The target is a Roadblock/LAMTOR2 domain-containing protein from Tenacibaculum piscium.

Target sequence: MSDFLTLFTKEIKNNLPGYIAFSIINFETEEIITSHSSRSDFDVSVGLASSLQVAKSNRKALTASGITSDINEVLITLDTKLEIMDFSENEEFMCYLAVDSSLANLGMTRSLFNKYKKDIVRELN

Starting nanobody, numbered sequentially along its chain: QVQLVESGGGLVQPRGSLRLSCAASGFIDDFSFMSWYRQAPGKEREMVSTIFLITGSTNYSDSVKGRFTISRDNAKNTVYLHMNSLKPEDTAVYYCNAGPRRSEPWGQGTQVTVSS

The two are predicted to dock like this:
């Protein structure tokens, strides 16, 4: 099991321009399944915690409004950074990616990350 | 549904070479990578090499690094494992699989025997 997470983490790190960090969390329990960062000046735990709070707040609002649809993806675009939170079916896992916006292509980054997310999540179950 | 067929195995002398083929009968683009595994008698199946289909990135186990090369035909549903500097320890049935897999049936594999 951990071997395929290592393979995917290496693949993401080496093939996404501007790669900063990658994490997978159980969304309900907030257990960190895997976490990696390529940059010493980026605290993955801080970026992940803030992104998790954004997603949790959105889920809470949807539930309060009677909306039962799953969150599929949350994108946060800053001048310096792109943050992507892709969710597995039923919001079981949140897959987090951070990239340097000056180096990254949003479309290519989302396409590759979404493709790999599908396979990673399938193996976690 | 994708069917994978391994071929190219055989009997070879130490330091010899073999090329294994993994032919797919359907689209493999739904998978992230293709891998070669091997299983020697009485041992667990182990991953040998992996190639990511979108990027072409390759990975190797420590036991074969520098001796084996995984590659993909540009226009084909075929993945190869070129094995050089073969050792008796490489004797095993070799399987390919589209990955990552969970509960997928393995193919019959192809036997590689390196005589001493």
């Amino acid at each position: 099991m951990s071997d395929f997470l290592t393979l995917f983490t290496k693949e993401i790190k080496n093939n996404l321009p501007g790669y900063i960090a990658f994490s997978i969390i159980n969304f309900e329990t907030e257990e960190i399944i895997t976490s990696h960062s390529s940059r010493s000046d980026f605290d993955v735990s801080v970026g992940l915690a803030s992104s998790l709070q954004v997603a949790k707040s959105n889920r809470k609002a949807l539930t309060a409004s009677g909306i039962t649809s799953d969150i599929n993806e949350v994108l946060i675009t800053l001048d310096t950074k792109l943050e992507i939170m892709d969710f597995s079916e039923n919001e079981e896992f949140m897959c987090y990616l951070a990239v340097d916006s000056s180096l990254a292509n949003l479309g290519m980054t989302r396409s590759l990350f979404n493709k790999y997310k599908k396979d990673i999540v399938r193996e976690l179950n | 549904q994708v069917q994978l067929v391994e071929s190219g195995g055989g009997l070879v002398q130490p330091r010899g070479s073999l090329r294994l083929s993994c032919a797919a009968s359907g689209f493999i683009d739904d998978f992230s990578f293709m891998s070669w595994y091997r299983q020697a008698p009485g041992k667990e199946r182990e991953m040998v090499s992996t190639i990511f289909l979108i990027t072409g990135s390759t990975n190797y186990s420590d036991s074969v690094k520098g001796r084996f090369t995984i590659s993909r035909d540009n226009a084909k549903n075929t993945v190869y494992l070129h094995m050089n500097s073969l050792k008796p320890e490489d004797t095993a049935v070799y399987y390919c699989n589209a990955g990552p897999r969970r509960s997928e049936p393995w193919g019959q594999g192809t036997q590689v025997t390196v005589s001493s």

All structures and shifts in binding described here come from computation, not from experiment.

## Variant 1: F33L

Predicted affinity rises with F33L, in the nanobody's CDR1. Both phenylalanine and leucine rest against target F8, but the surroundings shift. Binder F31 now meets target R122, binder T50 meets target L7, and binder S32 trades its contact with target F8 for one with K115. The smaller hydrophobic side chain may let its neighbors settle more closely. This variant becomes the baseline.

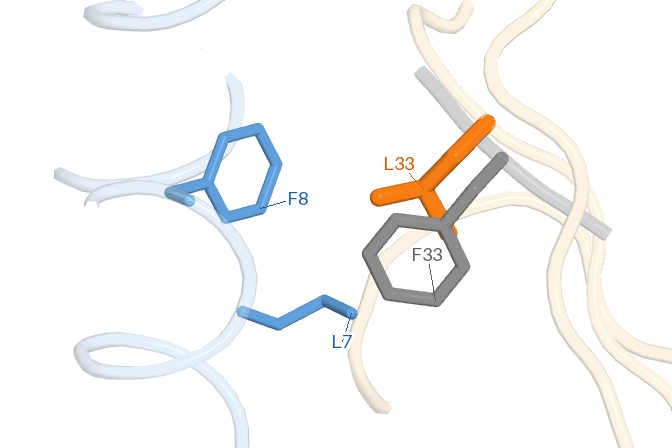
F33L beside target L7 and F8, with the old side chain in gray, the new one in orange and target residues in blue. Here and below, any dashes link polar atoms that lie close in one sampled model; the discussion ignores those that don't recur across predictions.

## Variant 2: D29E

Lengthening an acidic CDR1 side chain with D29E leaves predicted binding essentially unchanged. Either residue hydrogen-bonds to target K115 through its backbone, so an extra side-chain carbon probably has little to offer. The baseline keeps D29.

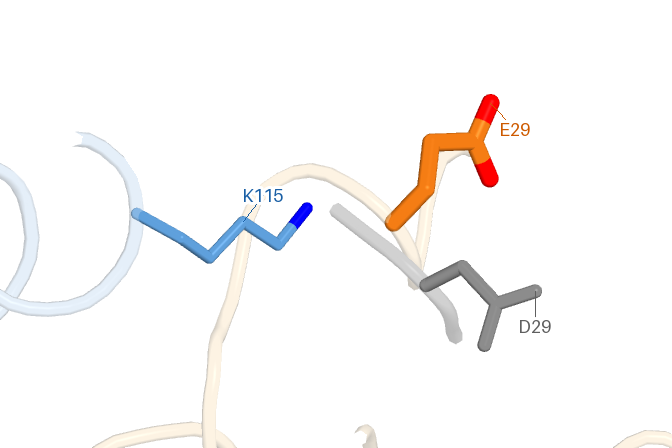
D29E next to target K115.

## Variant 3: S57W

With S57W in CDR2, predicted affinity falls sharply. The serine forms hydrogen bonds with E11 and N15, one turn apart on a target helix. Tryptophan removes the hydroxyl and needs far more room, either of which could explain the loss. The variant cannot be placed reliably on the target, so its contacts are unknown. S57 stays.

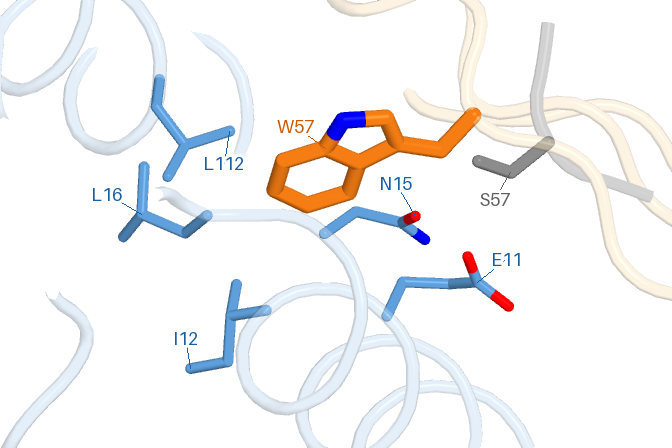
S57W among target E11, I12, N15, L16 and L112.

## Variant 4: T50L

T50L, also in CDR2, makes predicted binding weaker. Threonine sits against target L7, whereas leucine only grazes it despite being larger and more hydrophobic. Binder N59 also loses its hydrogen bond to target K10, while the backbone of binder D30 gains one to target R122. Shape seems to matter more than greasiness here, and T50 is retained.

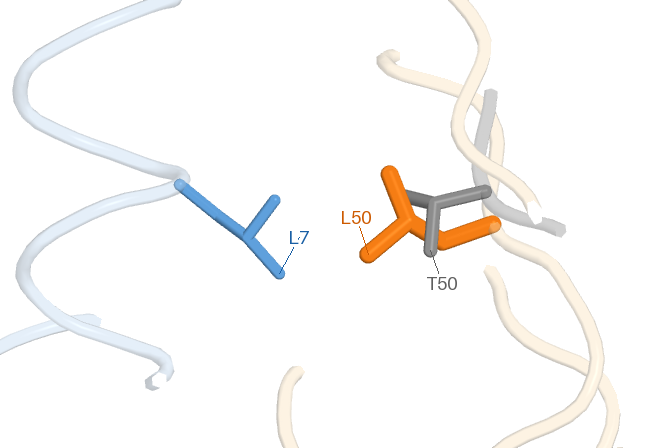
T50L alongside target L7.

## Variant 5: F52H

Predicted binding is greatly reduced by the CDR2 change F52H. The phenylalanine lies against target L7, F8, E11 and Y116, bridging helices from both ends of the target chain. Histidine is also a flat ring, but it is smaller and more polar, probably a poor match for this largely hydrophobic patch. No dependable binding arrangement emerges, and the change is dropped.

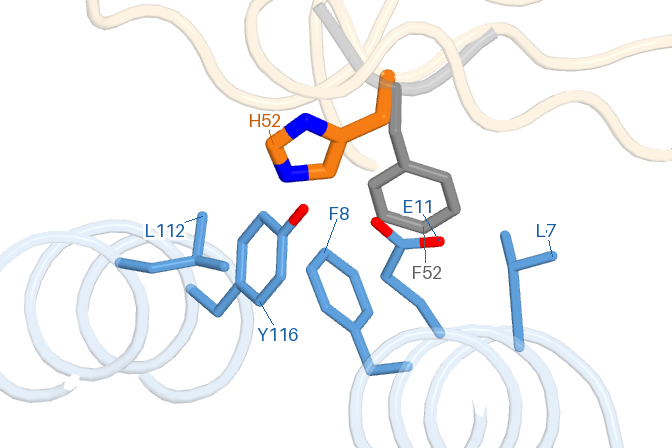
F52H, with the variant laid onto the earlier design's pose, near target L7, F8, E11, L112 and Y116.

## Variant 6: F52L

Leucine at the same position, F52L, gives much weaker predicted binding. The modelled complex is again too uncertain to read contacts from. Because leucine is nonpolar, the result suggests that hydrophobicity alone is insufficient: spanning target L7, F8, E11 and Y116 may take the breadth of a phenyl ring. The baseline keeps F52.

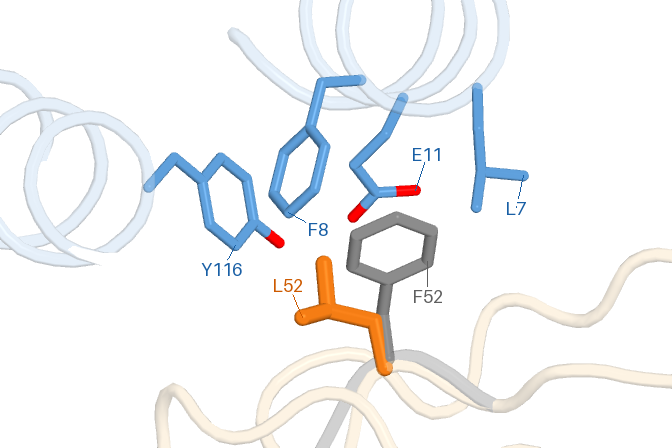
F52L, with the variant superimposed on the earlier design's pose, beside target L7, F8, E11 and Y116.

## Variant 7: N59Y

The CDR2 change N59Y increases predicted affinity. Asparagine touches target L7 and hydrogen-bonds to K10. Tyrosine instead lies along target L7, K10 and E11, and forms hydrogen bonds with E11 and N14.

Lysine and glutamate have hydrocarbon stems beneath their charged tips, so this helix face plausibly suits a ring that can cover the stems while its hydroxyl finds polar partners. Although binder F31 loses contact with target R122, N59Y joins F33L in the baseline.

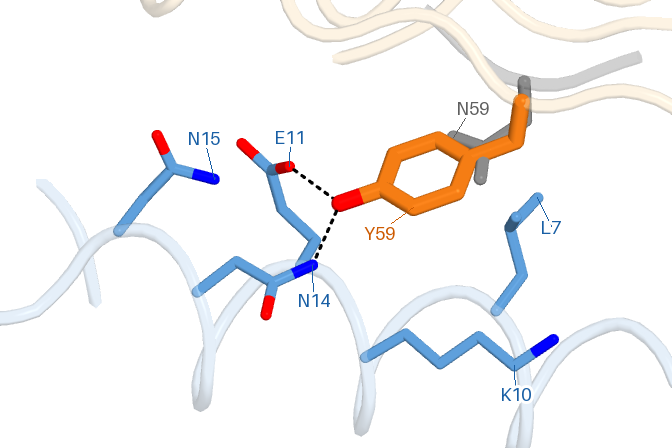
N59Y against target L7, K10, E11, N14 and N15.

## Variant 8: F52M

On the new baseline, F52M brings a steep decrease in predicted affinity. Phenylalanine's contacts with target L7, F8, E11 and Y116 give way to a complex whose geometry cannot be trusted. Methionine is long and hydrophobic, but its flexible chain apparently cannot stand in for a rigid, flat surface. The change is discarded.

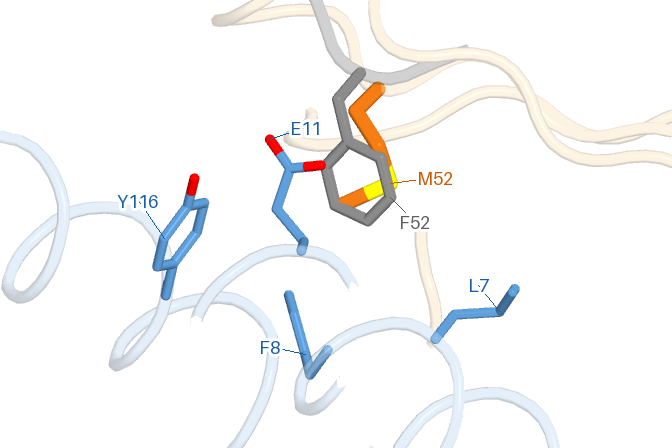
F52M with target L7, F8, E11 and Y116.

## Variant 9: Y59L

Predicted affinity falls with Y59L. Leucine still reaches target L7 and K10, but gives up tyrosine's contact with E11 and its hydrogen bonds to E11 and N14. Binder S32 picks up packing against target F8 and D119, evidently too little to compensate. Tyrosine's reach and polar tip both look useful, though this change does not separate them. Y59 stays.

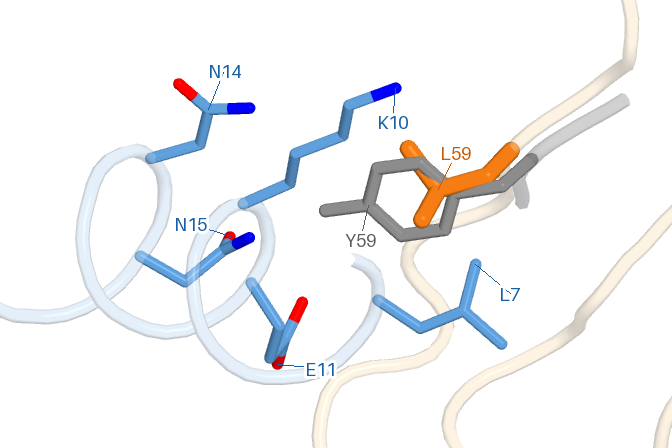
Y59L near target L7, K10, E11, N14 and N15.

## Variant 10: F52Y

Adding a hydroxyl through F52Y makes predicted binding far weaker. Tyrosine keeps the contacts with target E11 and Y116 but loses those with L7 and F8, and binder L33 also parts from target F8. A likely reading is that the site cannot accommodate the hydroxyl without shifting the ring off its most hydrophobic partners. F52 remains.

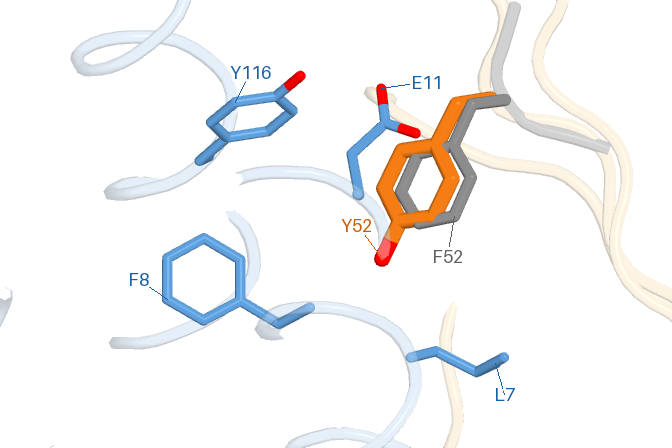
F52Y among target L7, F8, E11 and Y116.

## Variant 11: R102K

In CDR3, R102K leaves predicted affinity about level. In the current baseline, arginine forms a salt bridge with target D119 and a backbone hydrogen bond to E123, while leaning against the like-charged R122. Lysine instead hydrogen-bonds to the backbone of target L124, and binder P100 gains target R122 while losing F4. The exchanges appear to cancel, and the baseline is unaltered.

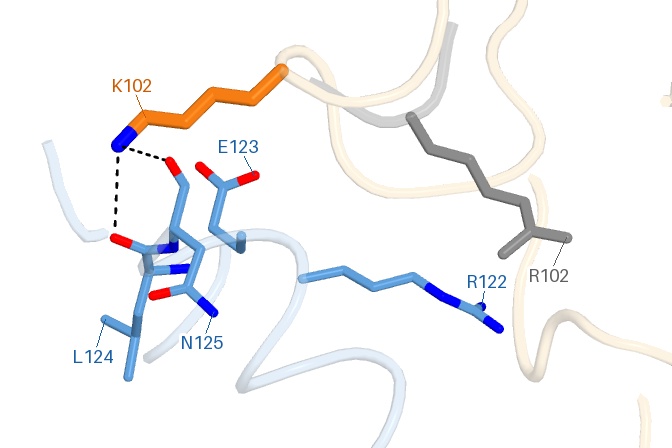
R102K, with the old binder laid onto the new pose, near target R122, E123, L124 and N125.

## Variant 12: S32L

S32L in CDR1 reduces predicted binding substantially. Serine touches target Y116 and hydrogen-bonds to D119 through both its backbone and its side chain. Leucine contacts target F8, Y116 and D119 but makes neither bond, and the backbone of binder D29 loses its bond to target K115. Broader nonpolar contact seems a poor trade for this polar network, so S32 is kept.

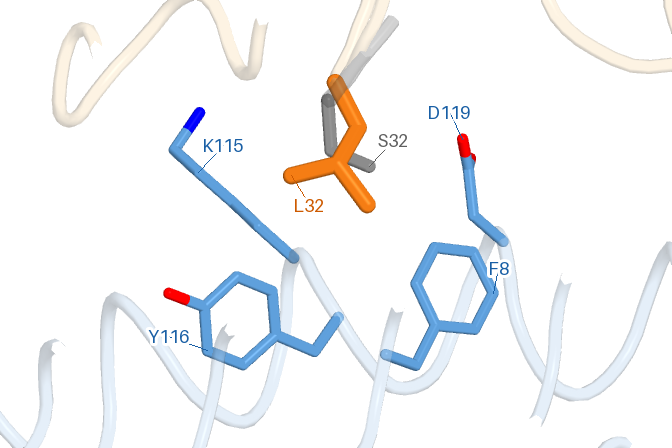
S32L beside target F8, K115, Y116 and D119.

## Variant 13: S57E

Predicted affinity decreases when S57E places an acid in CDR2. Glutamate remains in contact with target E11 and N15, but serine's hydrogen bonds to them disappear. A charged glutamate cannot donate a hydrogen bond as a hydroxyl can, and it may also be repelled by target E11. The serine stays.

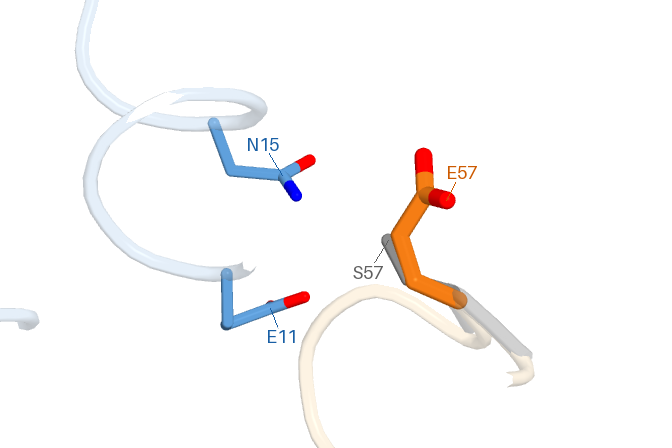
S57E facing target E11 and N15.

## Variant 14: D30S

Removing a CDR1 charge with D30S has no appreciable effect on predicted binding. In this baseline the aspartate only brushes target K115 and D119, and serine just skims K115. Binder S32 gains some packing against target D119. The side chain at position 30 appears peripheral, and the change is not carried forward.

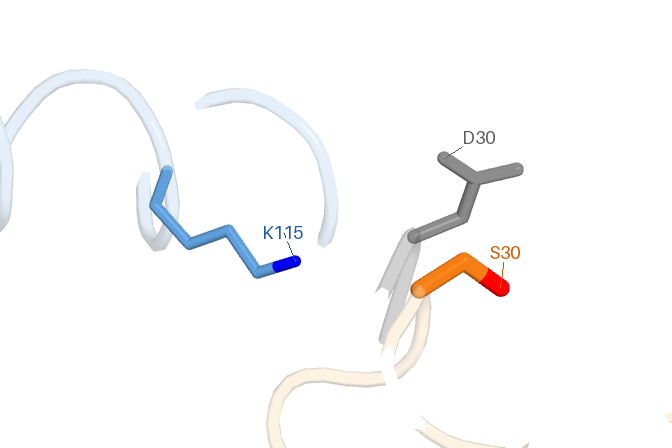
D30S close to target K115.

## Variant 15: R102F

Predicted binding is improved by R102F in CDR3. Phenylalanine preserves the contact with target R122 and the backbone hydrogen bond to E123. It gives up the salt bridge to target D119, but also removes a positive charge from beside R122.

Relief of that repulsion may contribute, and aromatic rings generally pair well with arginine side chains. Both ideas fit the lack of gain from lysine, which is still positive and has no ring. R102F enters the baseline.

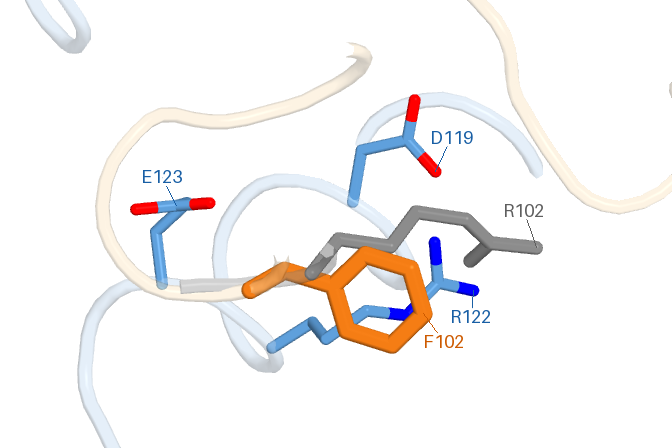
R102F with target D119, R122 and E123.

## Variant 16: F102Y

With F102Y, predicted affinity holds roughly steady. Tyrosine rests on target R122 and keeps the backbone hydrogen bond to E123, just as phenylalanine does. The hydroxyl that is so costly at binder position 52 seems to be tolerated here without adding anything. The baseline retains F102.

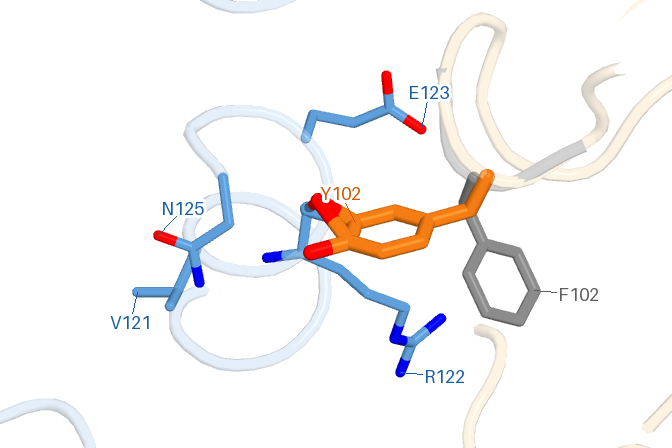
F102Y near target V121, R122, E123 and N125.

## Variant 17: S32K

A large fall in predicted affinity follows S32K. Lysine forms a salt bridge with target D119 and still touches Y116, but serine's hydrogen bonds to D119 and its contact with K115 are gone.

The disturbance spreads. Binder D29 loses its backbone bond to target K115, and binder L33 and framework M47 separate from target F8 and L7, respectively. New hydrogen bonds, from binder Y37 to target D3 and from binder Y59 to the backbone of target E11, do not make up the difference. As with leucine, the larger side chain probably disrupts a close fit, and S32 stays.

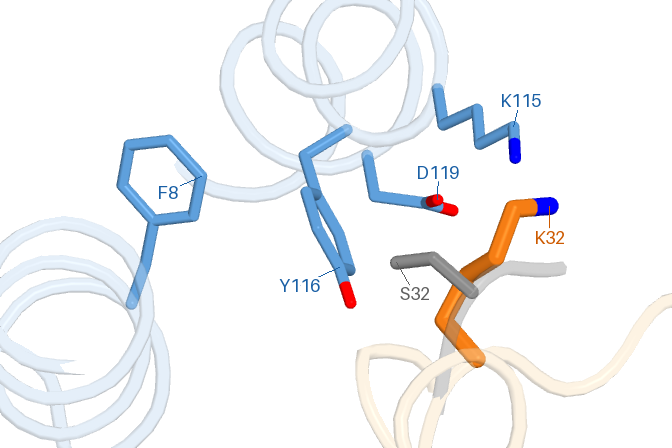
S32K among target F8, K115, Y116 and D119.

## The resulting design

The best design combines F33L, N59Y and R102F. Its predicted binding is much stronger than that of the starting nanobody, and its interface is modelled with confidence.

Final sequence: QVQLVESGGGLVQPRGSLRLSCAASGFIDDFSLMSWYRQAPGKEREMVSTIFLITGSTYYSDSVKGRFTISRDNAKNTVYLHMNSLKPEDTAVYYCNAGPRFSEPWGQGTQVTVSS

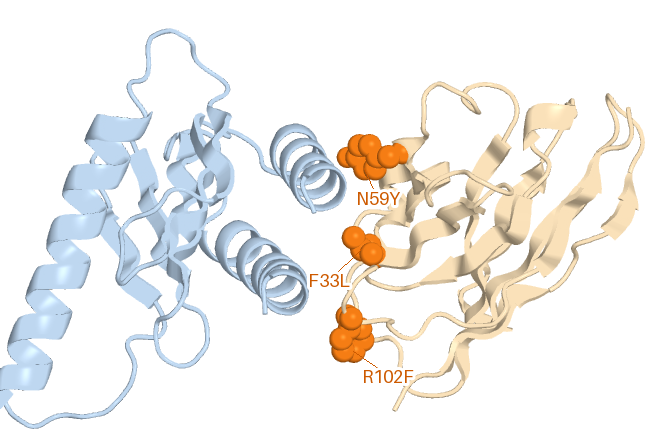
The whole final complex, with the target in pale blue, the binder in pale orange and the side chains from F33L, N59Y and R102F as orange spheres.

## What this target wants from a binder

The predictions favor a closely fitted hydrophobic center over target F4, L7, F8 and Y116. Binder position 52 is especially demanding, with phenylalanine far ahead of histidine, leucine, methionine and tyrosine. Around it, leucine is preferred to phenylalanine at 33, and threonine to leucine at 50. Binder M47 and I54 add contacts but are never varied.

Along the target helix bearing K10, E11, N14 and N15, the favored side chains carry hydroxyls. Binder position 57 does best with a small serine, and position 59 with a tyrosine that supplies both surface contact and hydrogen bonds.

On the target's C-terminal helix, the predictions favor serine at binder position 32, hydrogen-bonded to target D119, and a neutral aromatic ring at 102, either phenylalanine or tyrosine, against target R122. Binder positions 29 and 30 bond through their backbones in the final model and tolerate the modest changes tried.

The changes to avoid are those that replace binder F52, enlarge the serines at 32 and 57, or trade established hydrogen bonds for nonpolar contact. Even a new salt bridge can come with much weaker predicted binding when the surrounding contacts are lost.